Mutations in a minibinder against an ArsR family regulatory protein

The target is a bacterial regulatory protein of the ArsR family, from Thiotrichales.

Target sequence: MSSITNFLKVISDKNRLIILYVLNKNTLCVCDIQKLISLTQGALSIQLKNLVTTGLLESFKQGKWVFYKLDKNIPKYQLNILNELFKQVDKDEEVQQIISRLEISEICKI

Starting binder sequence: SKDAEKEMREILKGAMARIAKIIEKELKKEGDDDKDDKKEIKKVLKNLKKLLKDFYRGYFRKIIAKNA

Modelled complex:
Amino acid sequence: MSSITNFLKVISDKNRLIILYVLNKNTLCVCDIQKLISLTQGALSIQLKNLVTTGLLESFKQGKWVFYKLDKNIPKYQLNILNELFKQVDKDEEVQQIISRLEISEICKI
Amino acid sequence: SKDAEKEMREILKGAMARIAKIIEKELKKEGDDDKDDKKEIKKVLKNLKKLLKDFYRGYFRKIIAKNA
Repeated sequence: MSSITNFLKVISDKNRLIILYVLNKNTLCVCDIQKLISLTQGALSIQLKNLVTTGLLESFKQGKWVFYKLDKNIPKYQLNILNELFKQVDKDEEVQQIISRLEISEICKI
Repeated sequence: SKDAEKEMREILKGAMARIAKIIEKELKKEGDDDKDDKKEIKKVLKNLKKLLKDFYRGYFRKIIAKNA
């Protein structure tokens, strides 16, 4: 199975696409991401680790918390595909409200 | 409305076409024409399109409502 096919399979999941979309705009810890999706913290942590392993996310520690963001080394063609998908999600006003609330209620300060 | 739905379908169709073009270009760089990969890619792209439709119509509204 080619890397292209594996990438497409990874992003063709509702929860993973939502995670990628939000992290394209924000650097967040697990608890903030969990506010946006209906996964247990354990299941979410598994998804985040899988996305790091596939090269789509990177993580770092700040204080006692682990934060996630889009990986800076994502191949250009993959980033181009992701940006096309994100443009479709961006048009939803409800999504824009969620992004706004996350910035205001940053739990990262804890 | 019917006009908004038609516009959304055309935008989605355009986005999927641009994604397919990016994939086709990357497949040419690999130099191998693996028929099983092309078949699987078409299948995954169909699933991705369905995901985007569902994403707009239902699932994302549920997430927003839960967090409001």

All structures here are predicted, and every verdict on binding is computed from their interfaces rather than measured.

Trial 1. The binder receives alanine in place of Ile11, proline in place of Ala15 and serine in place of Glu40. On the target, the isoleucine grazes Gln88 and Lys91, the alanine meets Gln88, and the glutamate touches Thr5 and forms a salt bridge with Lys9. Predicted binding is about the same, so the starting design remains the reference, the design on which the next trial is built. Pro15 keeps its contact while Ser40 gives up the salt bridge, which therefore seems dispensable.

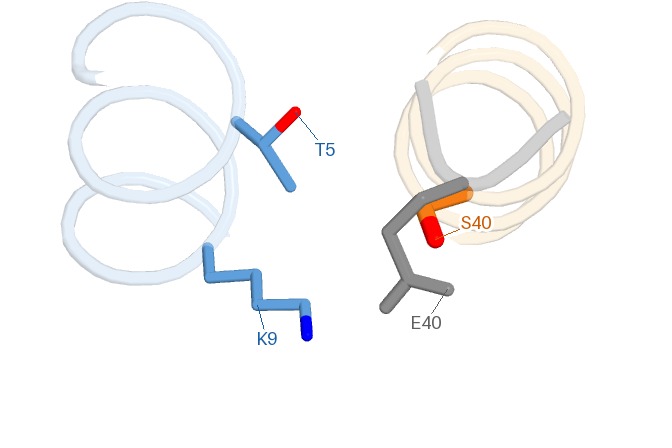
Serine (orange) in place of Glu40 (gray), with the target's Thr5 and Lys9 (blue). These views use one predicted model apiece and draw its polar contacts as dashes; the text counts only contacts that most of the models share.

Trial 2. Glutamine goes in place of Glu26, leucine in place of Val44 and methionine in place of Phe55. The old residues touch, respectively, the target's Ile4 and Tyr77, its Leu8 and Lys9, and its Val89. The variant is predicted to bind better and becomes the reference. Those contacts persist, and Leu44 also reaches the target's Thr5. Fuller packing may help, though no mutation can be credited alone.

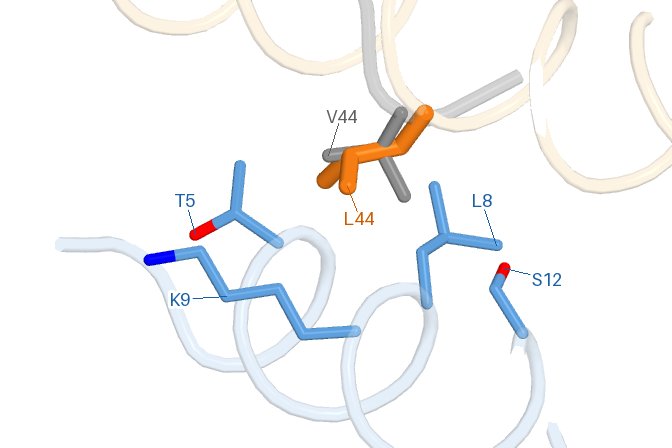
Leucine in place of Val44, with the target's Thr5, Leu8, Lys9 and Ser12.

Trial 3. This variant has phenylalanine in place of Leu27, alanine in place of Leu51 and aspartate in place of Met55. Leu27 touches the target's Ile4, Leu51 covers its Ser12, Asp13, Lys14 and Leu17, and Met55 meets its Val89. The result is a predicted loss. The binder shifts, and although Phe27 holds its contact, Ala51 and Asp55 only skim the target. Lost nonpolar burial is the likely cost.

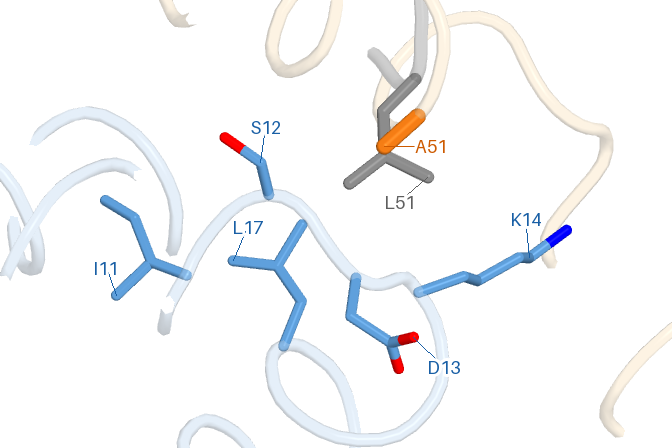
Alanine in place of Leu51, with the target's Ser12, Asp13, Lys14 and Leu17.

Trial 4. The mutations are glutamate in place of both Gln26 and Ile41, and methionine in place of Leu51. Gln26 touches the target's Ile4 and Tyr77, Ile41 its Ile4, Thr5 and Leu8, and Leu51 its patch around Ser12. By the model, the variant is less likely to bind. Glu26 and Met51 preserve their contacts, whereas Glu41 retains only the target's Leu8. A carboxylate against that hydrophobic residue is the probable liability.

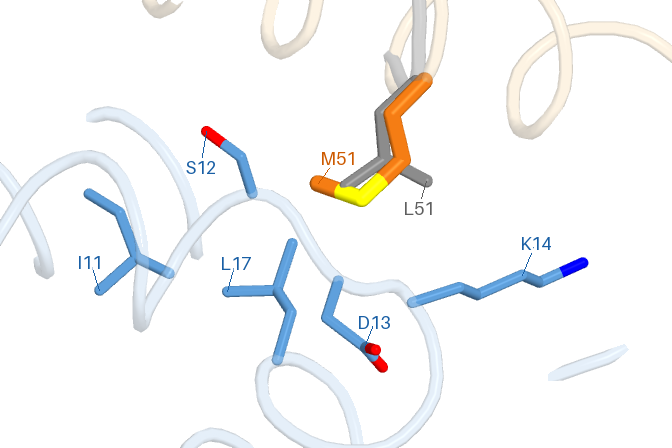
Methionine in place of Leu51, beside the target's Ser12, Asp13, Lys14 and Leu17.

Trial 5. Methionine stands in place of both Arg18 and Leu48, and glutamate in place of Asp37. Arg18 forms a salt bridge with the target's Glu84, Leu48 rests against its Leu85, and Asp37 hardly reaches its Ser2 and Thr5. The prediction is essentially unchanged. Met18 stays in contact without the bridge, Glu37 hydrogen-bonds to the target's Ser2, and Met48 adds the target's Ile11. Small gains and losses may cancel.

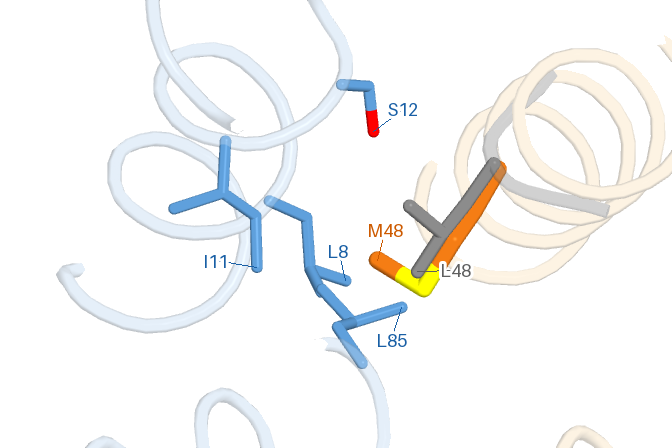
Methionine in place of Leu48, with the target's Leu8, Ile11, Ser12 and Leu85.

Trial 6. The binder's second helix takes asparagine in place of Leu45, aspartate in place of Leu51 and alanine in place of Leu52. These leucines cover, in turn, the target's Leu8, its Ser12 patch, and its Leu85 and Gln88. The variant is predicted to bind far worse. Asn45 and Ala52 have no lasting contact, and Asp51 just brushes the target's Ser12. Together the mutations appear to strip away much of the helix's hydrophobic face.

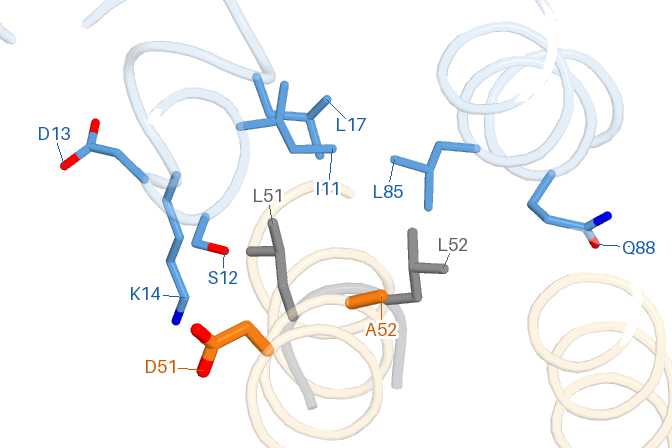
Aspartate in place of Leu51 and alanine in place of Leu52, with the target's Ser12, Leu17, Leu85 and Gln88.

Trial 7. Histidine comes in place of Arg18, valine in place of Ile22, alanine in place of Gln26 and lysine in place of Leu51. Arg18 pairs with the target's Glu84, Ile22 touches its Tyr77, Asn80 and Ile81, Gln26 its Ile4 and Tyr77, and Leu51 its Ser12 patch. The combination is inferior by the score. His18 hydrogen-bonds to the target's Glu84, but among target partners Val22 loses Asn80, Ala26 loses Ile4 and Lys51 keeps only Ser12. Thinner packing at several sites plausibly explains the loss.

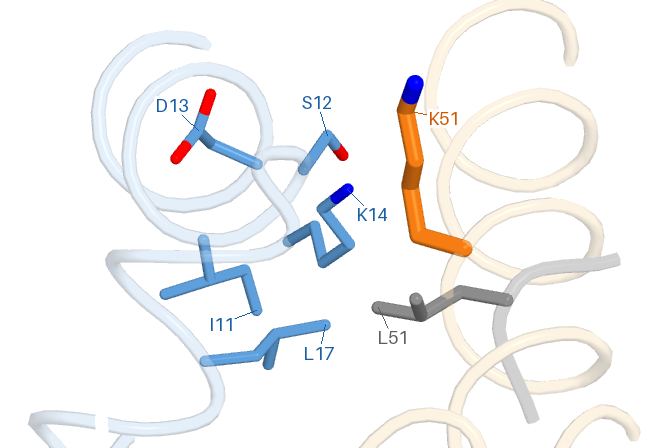
Lysine in place of Leu51, near the target's Ser12, Asp13, Lys14 and Leu17.

Trial 8. The binder carries glutamine in place of Arg18, valine in place of Ile22, leucine in place of Glu30 and asparagine in place of Tyr59. Arg18 and Ile22 lie along the target's helix between Tyr77 and Glu84, Glu30 grazes the target's Ser3 and Ile4, and Tyr59 has no regular partner. Neither gain nor loss is predicted. Val22 keeps the isoleucine's contacts this time, while Gln18 nearly lets go, suggesting that the salt bridge to the target's Glu84 contributes little.

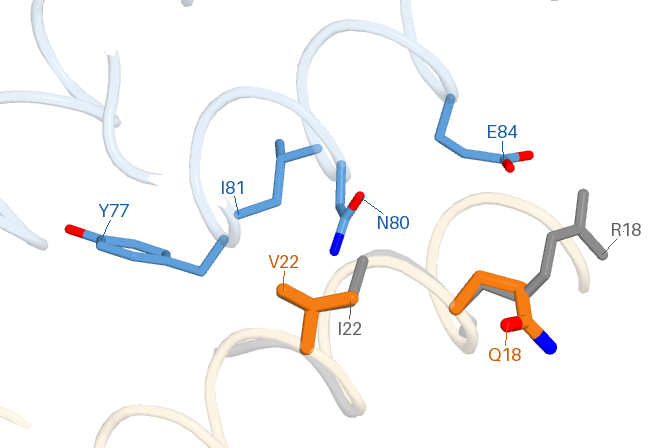
Valine in place of Ile22 and glutamine in place of Arg18, with the target's Tyr77, Asn80, Ile81 and Glu84.

Trial 9. Glutamine goes in place of Ala15, tyrosine in place of Leu48 and phenylalanine in place of Tyr56. Leu48 touches the target's Leu85, and the other two meet its Gln88, Tyr56 with a hydrogen bond. A large predicted loss follows. Phe56 cannot make that bond, and Tyr48 lodges against the target's Leu8, Ile11 and Ser12, bonding to the Leu8 backbone. The binder shifts, and its Ile41 and Leu44 leave the target's Thr5. The ring at position 48 may be too bulky for the original fit.

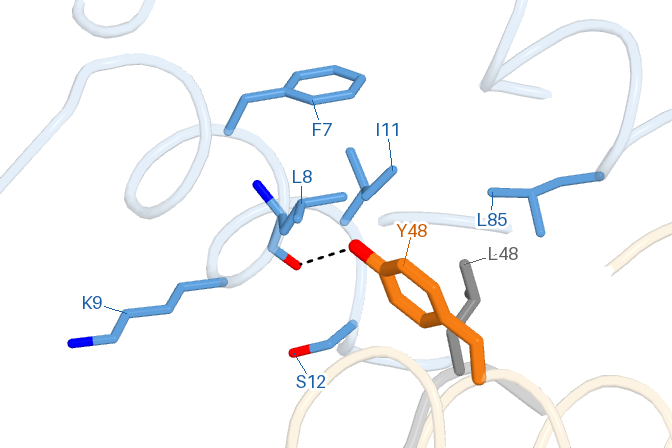
Tyrosine in place of Leu48, among the target's Leu8, Ile11, Ser12 and Leu85.

Trial 10. This trial puts glutamine in place of both Leu45 and Leu52, and aspartate in place of Tyr56. Leu45 touches the target's Leu8, Leu52 its Leu85 and Gln88, and Tyr56 its Gln88. The mutations are predicted to weaken binding greatly. Gln45 disengages and Asp56 almost does, while Gln52 keeps its neighbors and bonds to the backbone of the target's Leu85. That bond apparently cannot repay the loss of hydrophobic surface.

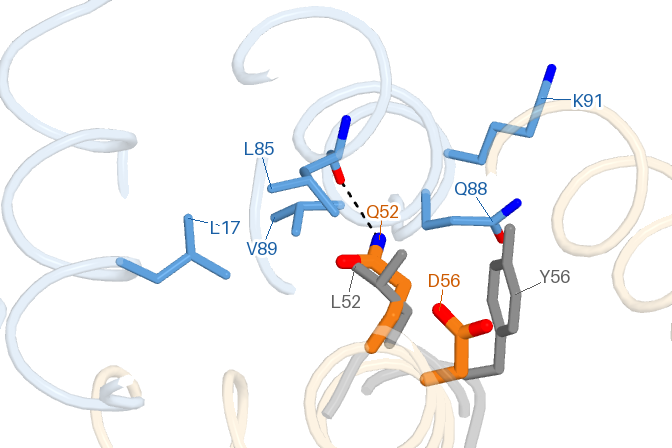
Glutamine in place of Leu52 and aspartate in place of Tyr56, with the target's Leu85, Gln88 and Lys91.

Trial 11. The binder has asparagine in place of Met8 and phenylalanine in place of both Leu48 and Leu51. Met8 skims the target's Lys91, Leu48 meets its Leu85, and Leu51 covers its Ser12 patch. This variant is predicted to bind worse. Asn8 stays peripheral, both rings keep the leucines' partners, and Phe48 adds the target's Ile11 and Ser12. The contacts do not explain the loss, though crowding at position 48 would agree with trial 9.

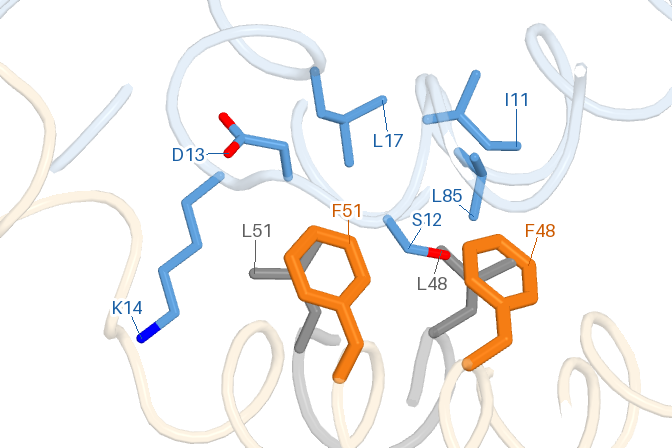
Phenylalanine in place of Leu48 and Leu51, with the target's Ile11, Ser12, Lys14 and Leu85.

Trial 12. The mutations are phenylalanine in place of Glu30, glutamate in place of Ile41, tyrosine in place of Leu48 and aspartate in place of Lys62. Ile41 touches the target's Ile4, Thr5 and Leu8, and Leu48 its Leu85, while the others make little or no contact. The model finds the variant far less likely to bind. It cannot be placed reliably on the target, so its contacts are unknown. Glu41 and Tyr48, each present in an earlier loss, are the likeliest causes.

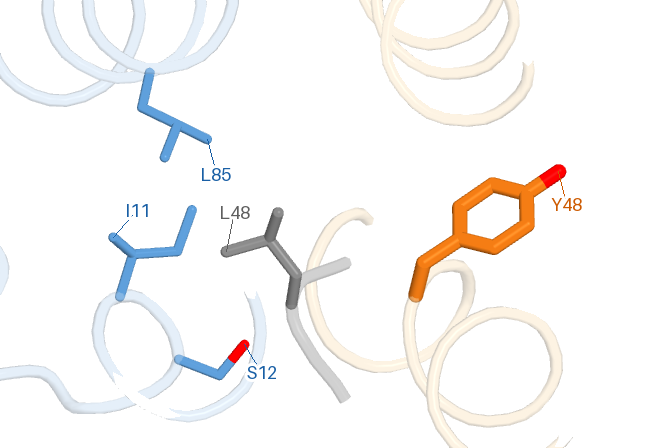
Tyrosine in place of Leu48, overlaid on the reference's pose, with the target's Ile11, Ser12 and Leu85.

Trial 13. Valine stands in place of Ile22, phenylalanine in place of Leu27 and isoleucine in place of Leu45. Ile22 touches the target's Tyr77, Asn80 and Ile81, Leu27 its Ile4, and Leu45 its Leu8. The set is predicted to weaken binding. Val22 holds its contacts, but Phe27 scarcely reaches the target's Ile4, and the binder's Ile45 and Ile41 both leave the target's Leu8. Since every mutation preserves hydrophobicity, shape seems to matter here too.

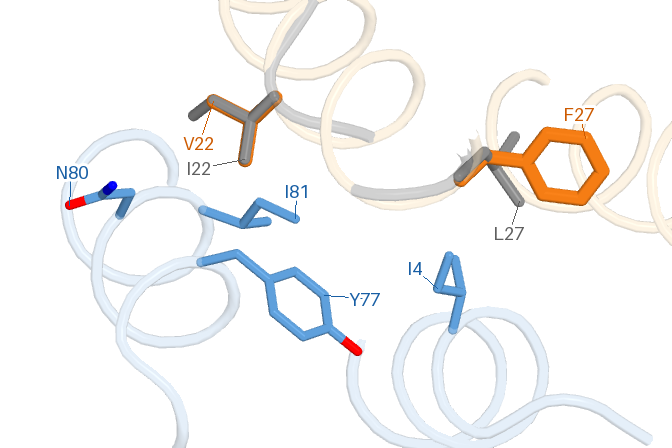
Valine in place of Ile22 and phenylalanine in place of Leu27, with the target's Ile4, Tyr77, Asn80 and Ile81.

Trial 14. The binder takes isoleucine in place of Leu51, threonine in place of Tyr56 and arginine in place of Lys62. Leu51 covers the target's Ser12 patch, Tyr56 hydrogen-bonds to its Gln88, and Lys62 has no stable partner. The variant is superior by the score and becomes the reference. Ile51 keeps the target's Ser12, Asp13 and Lys14, Thr56 lies against its Gln88 and Lys91 without the bond, and Arg62 approaches its Lys91 and Glu93. The binder's Leu48 and Met55 newly reach the target's Ile11 and Lys14, respectively, so the second helix may sit more snugly.

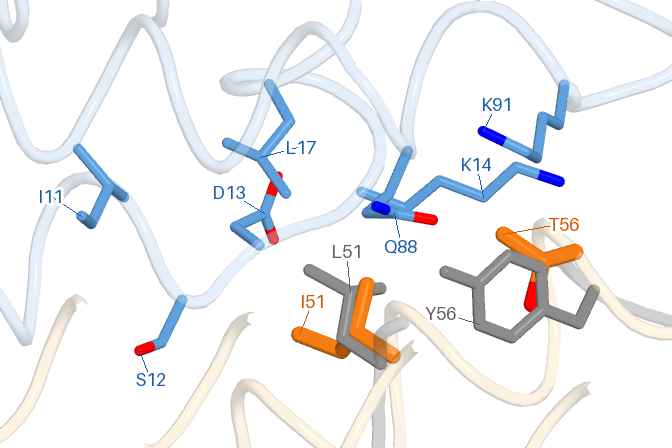
Isoleucine in place of Leu51 and threonine in place of Tyr56, with the target's Ser12, Lys14, Gln88 and Lys91.

Trial 15. In the binder, methionine goes in place of Glu7, valine in place of both Ile11 and Asp32, and glutamate in place of Asp37. Glu7 makes no lasting contact, and the others only graze the target: Ile11 at Gln88, the loop residue Asp32 at Ser2, and Asp37 at Ser2 and Thr5. A predicted gain makes this variant the reference. Met7 and the valines remain marginal, while the longer Glu37 hydrogen-bonds to the target's Thr5 and to the side chain and backbone of its Ser2. These bonds may account for the gain, although Glu37, with fewer bonds and different companions, brings none in trial 5.

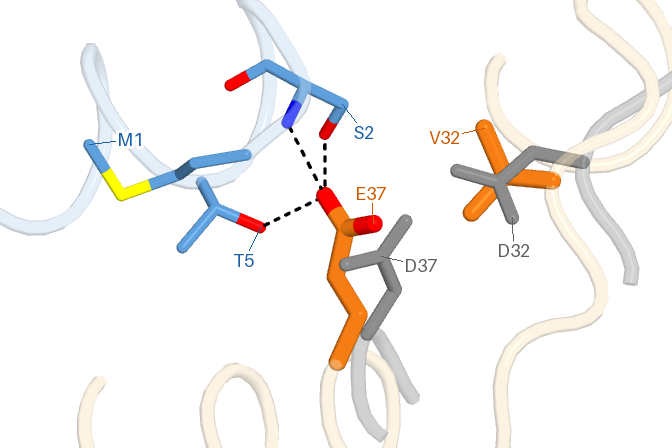
Glutamate in place of Asp37 and valine in place of Asp32, with the target's Met1, Ser2 and Thr5.

Trial 16. This variant has glutamine in place of Ile22, asparagine in place of Glu37 and histidine in place of Met55. Ile22 touches the target's Tyr77, Asn80 and Ile81, Glu37 bonds to its Ser2 and Thr5, and Met55 nestles among its Lys14, Ile18, Val89 and Asp92. Binding is less likely by the model. Gln22 bonds to the target's Asn80 but leaves its Tyr77, His55 bonds to its Asp92 but leaves its Lys14, and Asn37 loses the glutamate's bonds. The new polar contacts probably recover less than is surrendered.

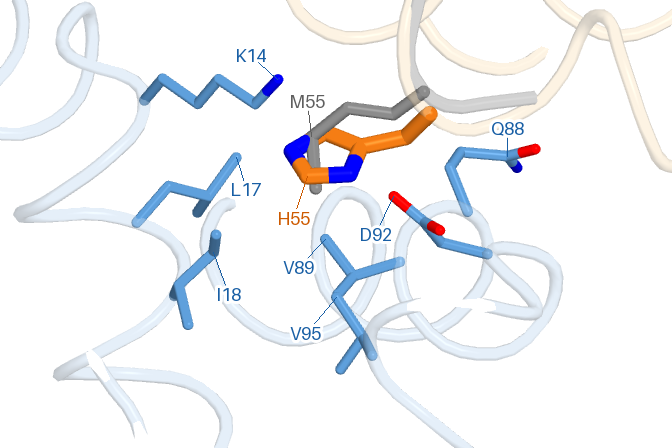
Histidine in place of Met55, among the target's Lys14, Ile18, Val89 and Asp92.

Trial 17. The binder receives aspartate in place of Glu5, valine in place of Ile23, glutamate in place of Gln26 and isoleucine in place of Leu48. Glu5 has no regular partner, Ile23 touches the target's Leu8 and Ile81, Gln26 its Ile4 and Tyr77, and Leu48 its Ile11 and Leu85. By the score, the variant is about level with the reference. Among target partners, Val23 trades Ile81 for Ile4, Ile48 trades Leu85 for Ser12, and Glu26 changes nothing. The aliphatic exchanges seem to redistribute packing at little cost.

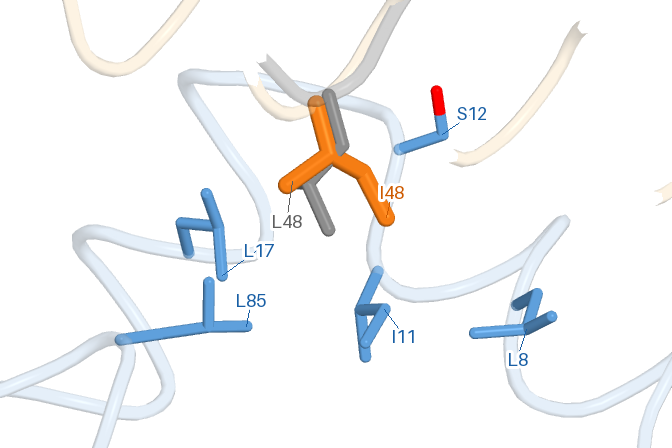
Isoleucine in place of Leu48, with the target's Ile11, Ser12 and Leu85.

Trial 18. Leucine comes in place of Asp3, glycine in place of Ala17, methionine in place of Leu27 and isoleucine in place of Leu48. The first two positions lie outside the interface, Leu27 touches the target's Ile4, and Leu48 its Ile11 and Leu85. The variant is predicted to bind about as well as the reference. Ile48 repeats its trade, and Met27 keeps the target's Ile4, perhaps because a flexible chain can mimic leucine.

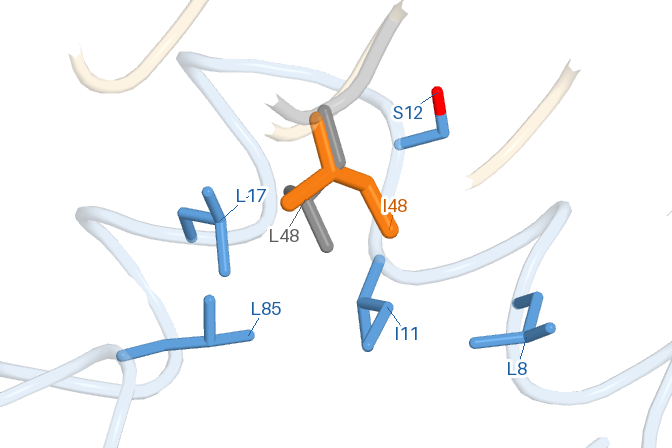
Isoleucine in place of Leu48, near the target's Leu8, Ile11, Ser12 and Leu85.

Trial 19. The binder carries methionine in place of Leu27, alanine in place of Leu44, isoleucine in place of Leu48 and asparagine in place of Lys50. Leu44 touches the target's Leu8 and Lys9 and bonds through its own backbone to the target's Ser12. Leu27 and Leu48 sit as before, and Lys50 has no lasting contact. Predicted binding hardly changes, and the reference stands. Met27 and Ile48 behave as in trial 18, while Ala44 keeps only the target's Leu8. Bulk at position 44 appears optional, though new contacts between the binder's Glu30 and the target's Ser3 may compensate.

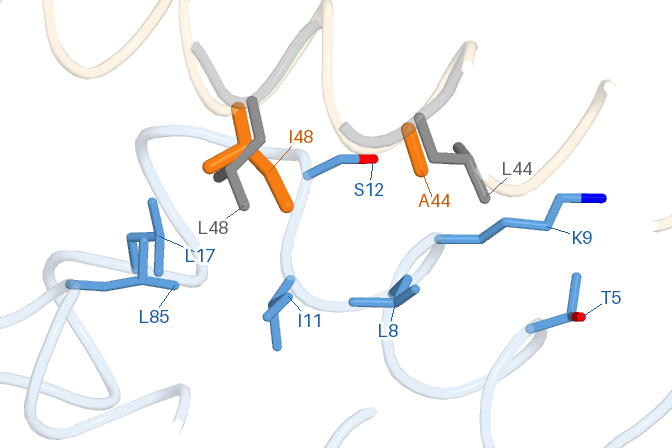
Isoleucine in place of Leu48 and alanine in place of Leu44, with the target's Leu8, Lys9, Ser12 and Leu85.

The best design overall comes from trial 15 and also carries the mutations of trials 2 and 14. It is predicted to bind far better than the starting design, with a confidently modelled interface.

Final binder sequence: SKDAEKMMREVLKGAMARIAKIIEKQLKKEGVDDKDEKKEIKKLLKNLKKILKDMTRGYFRRIIAKNA

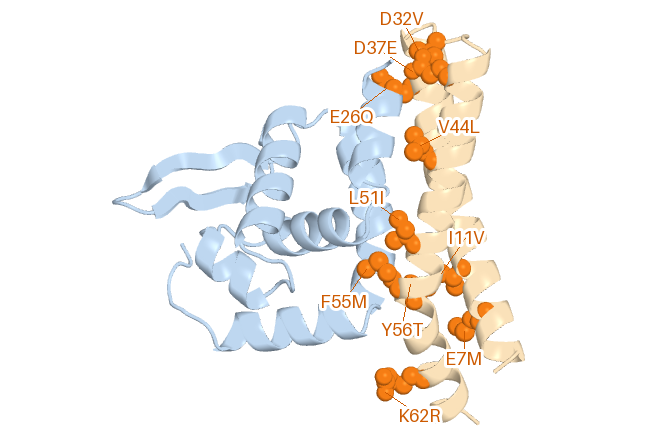
The final complex, with the target pale blue, the binder pale orange and side chains that differ from the start as orange spheres.

The predictions favor a binder with a largely aliphatic face. On its first helix, Ile19, Ile22, Ile23 and Leu27 cover the target's Ile4, Leu8, Tyr77, Ile81 and Leu85. On its second, Ile41, Leu44, Leu48 and Leu52 meet the target's Leu8, Ile11 and Leu85. The binder's Leu45 also seems worth keeping, since every variant that replaces it fares worse. Isoleucine at position 51 suits the target's Ser12 patch, and methionine at 55 suits the space by its Ile18 and Val89.

At the edges, the favored design has Glu37 reaching the target's Ser2 and Thr5, a compact Thr56 against its Gln88 and Lys91, and Arg62 forming a salt bridge with its Glu93. Salt bridges from binder positions 18 and 40 appear expendable.

The predictions argue against aromatic rings at binder positions 27 and 48, a charge at 41 or 51, and small or polar replacements at 45, 52 and 55, even when these add a hydrogen bond. Because every trial combines mutations, each of these preferences remains an inference.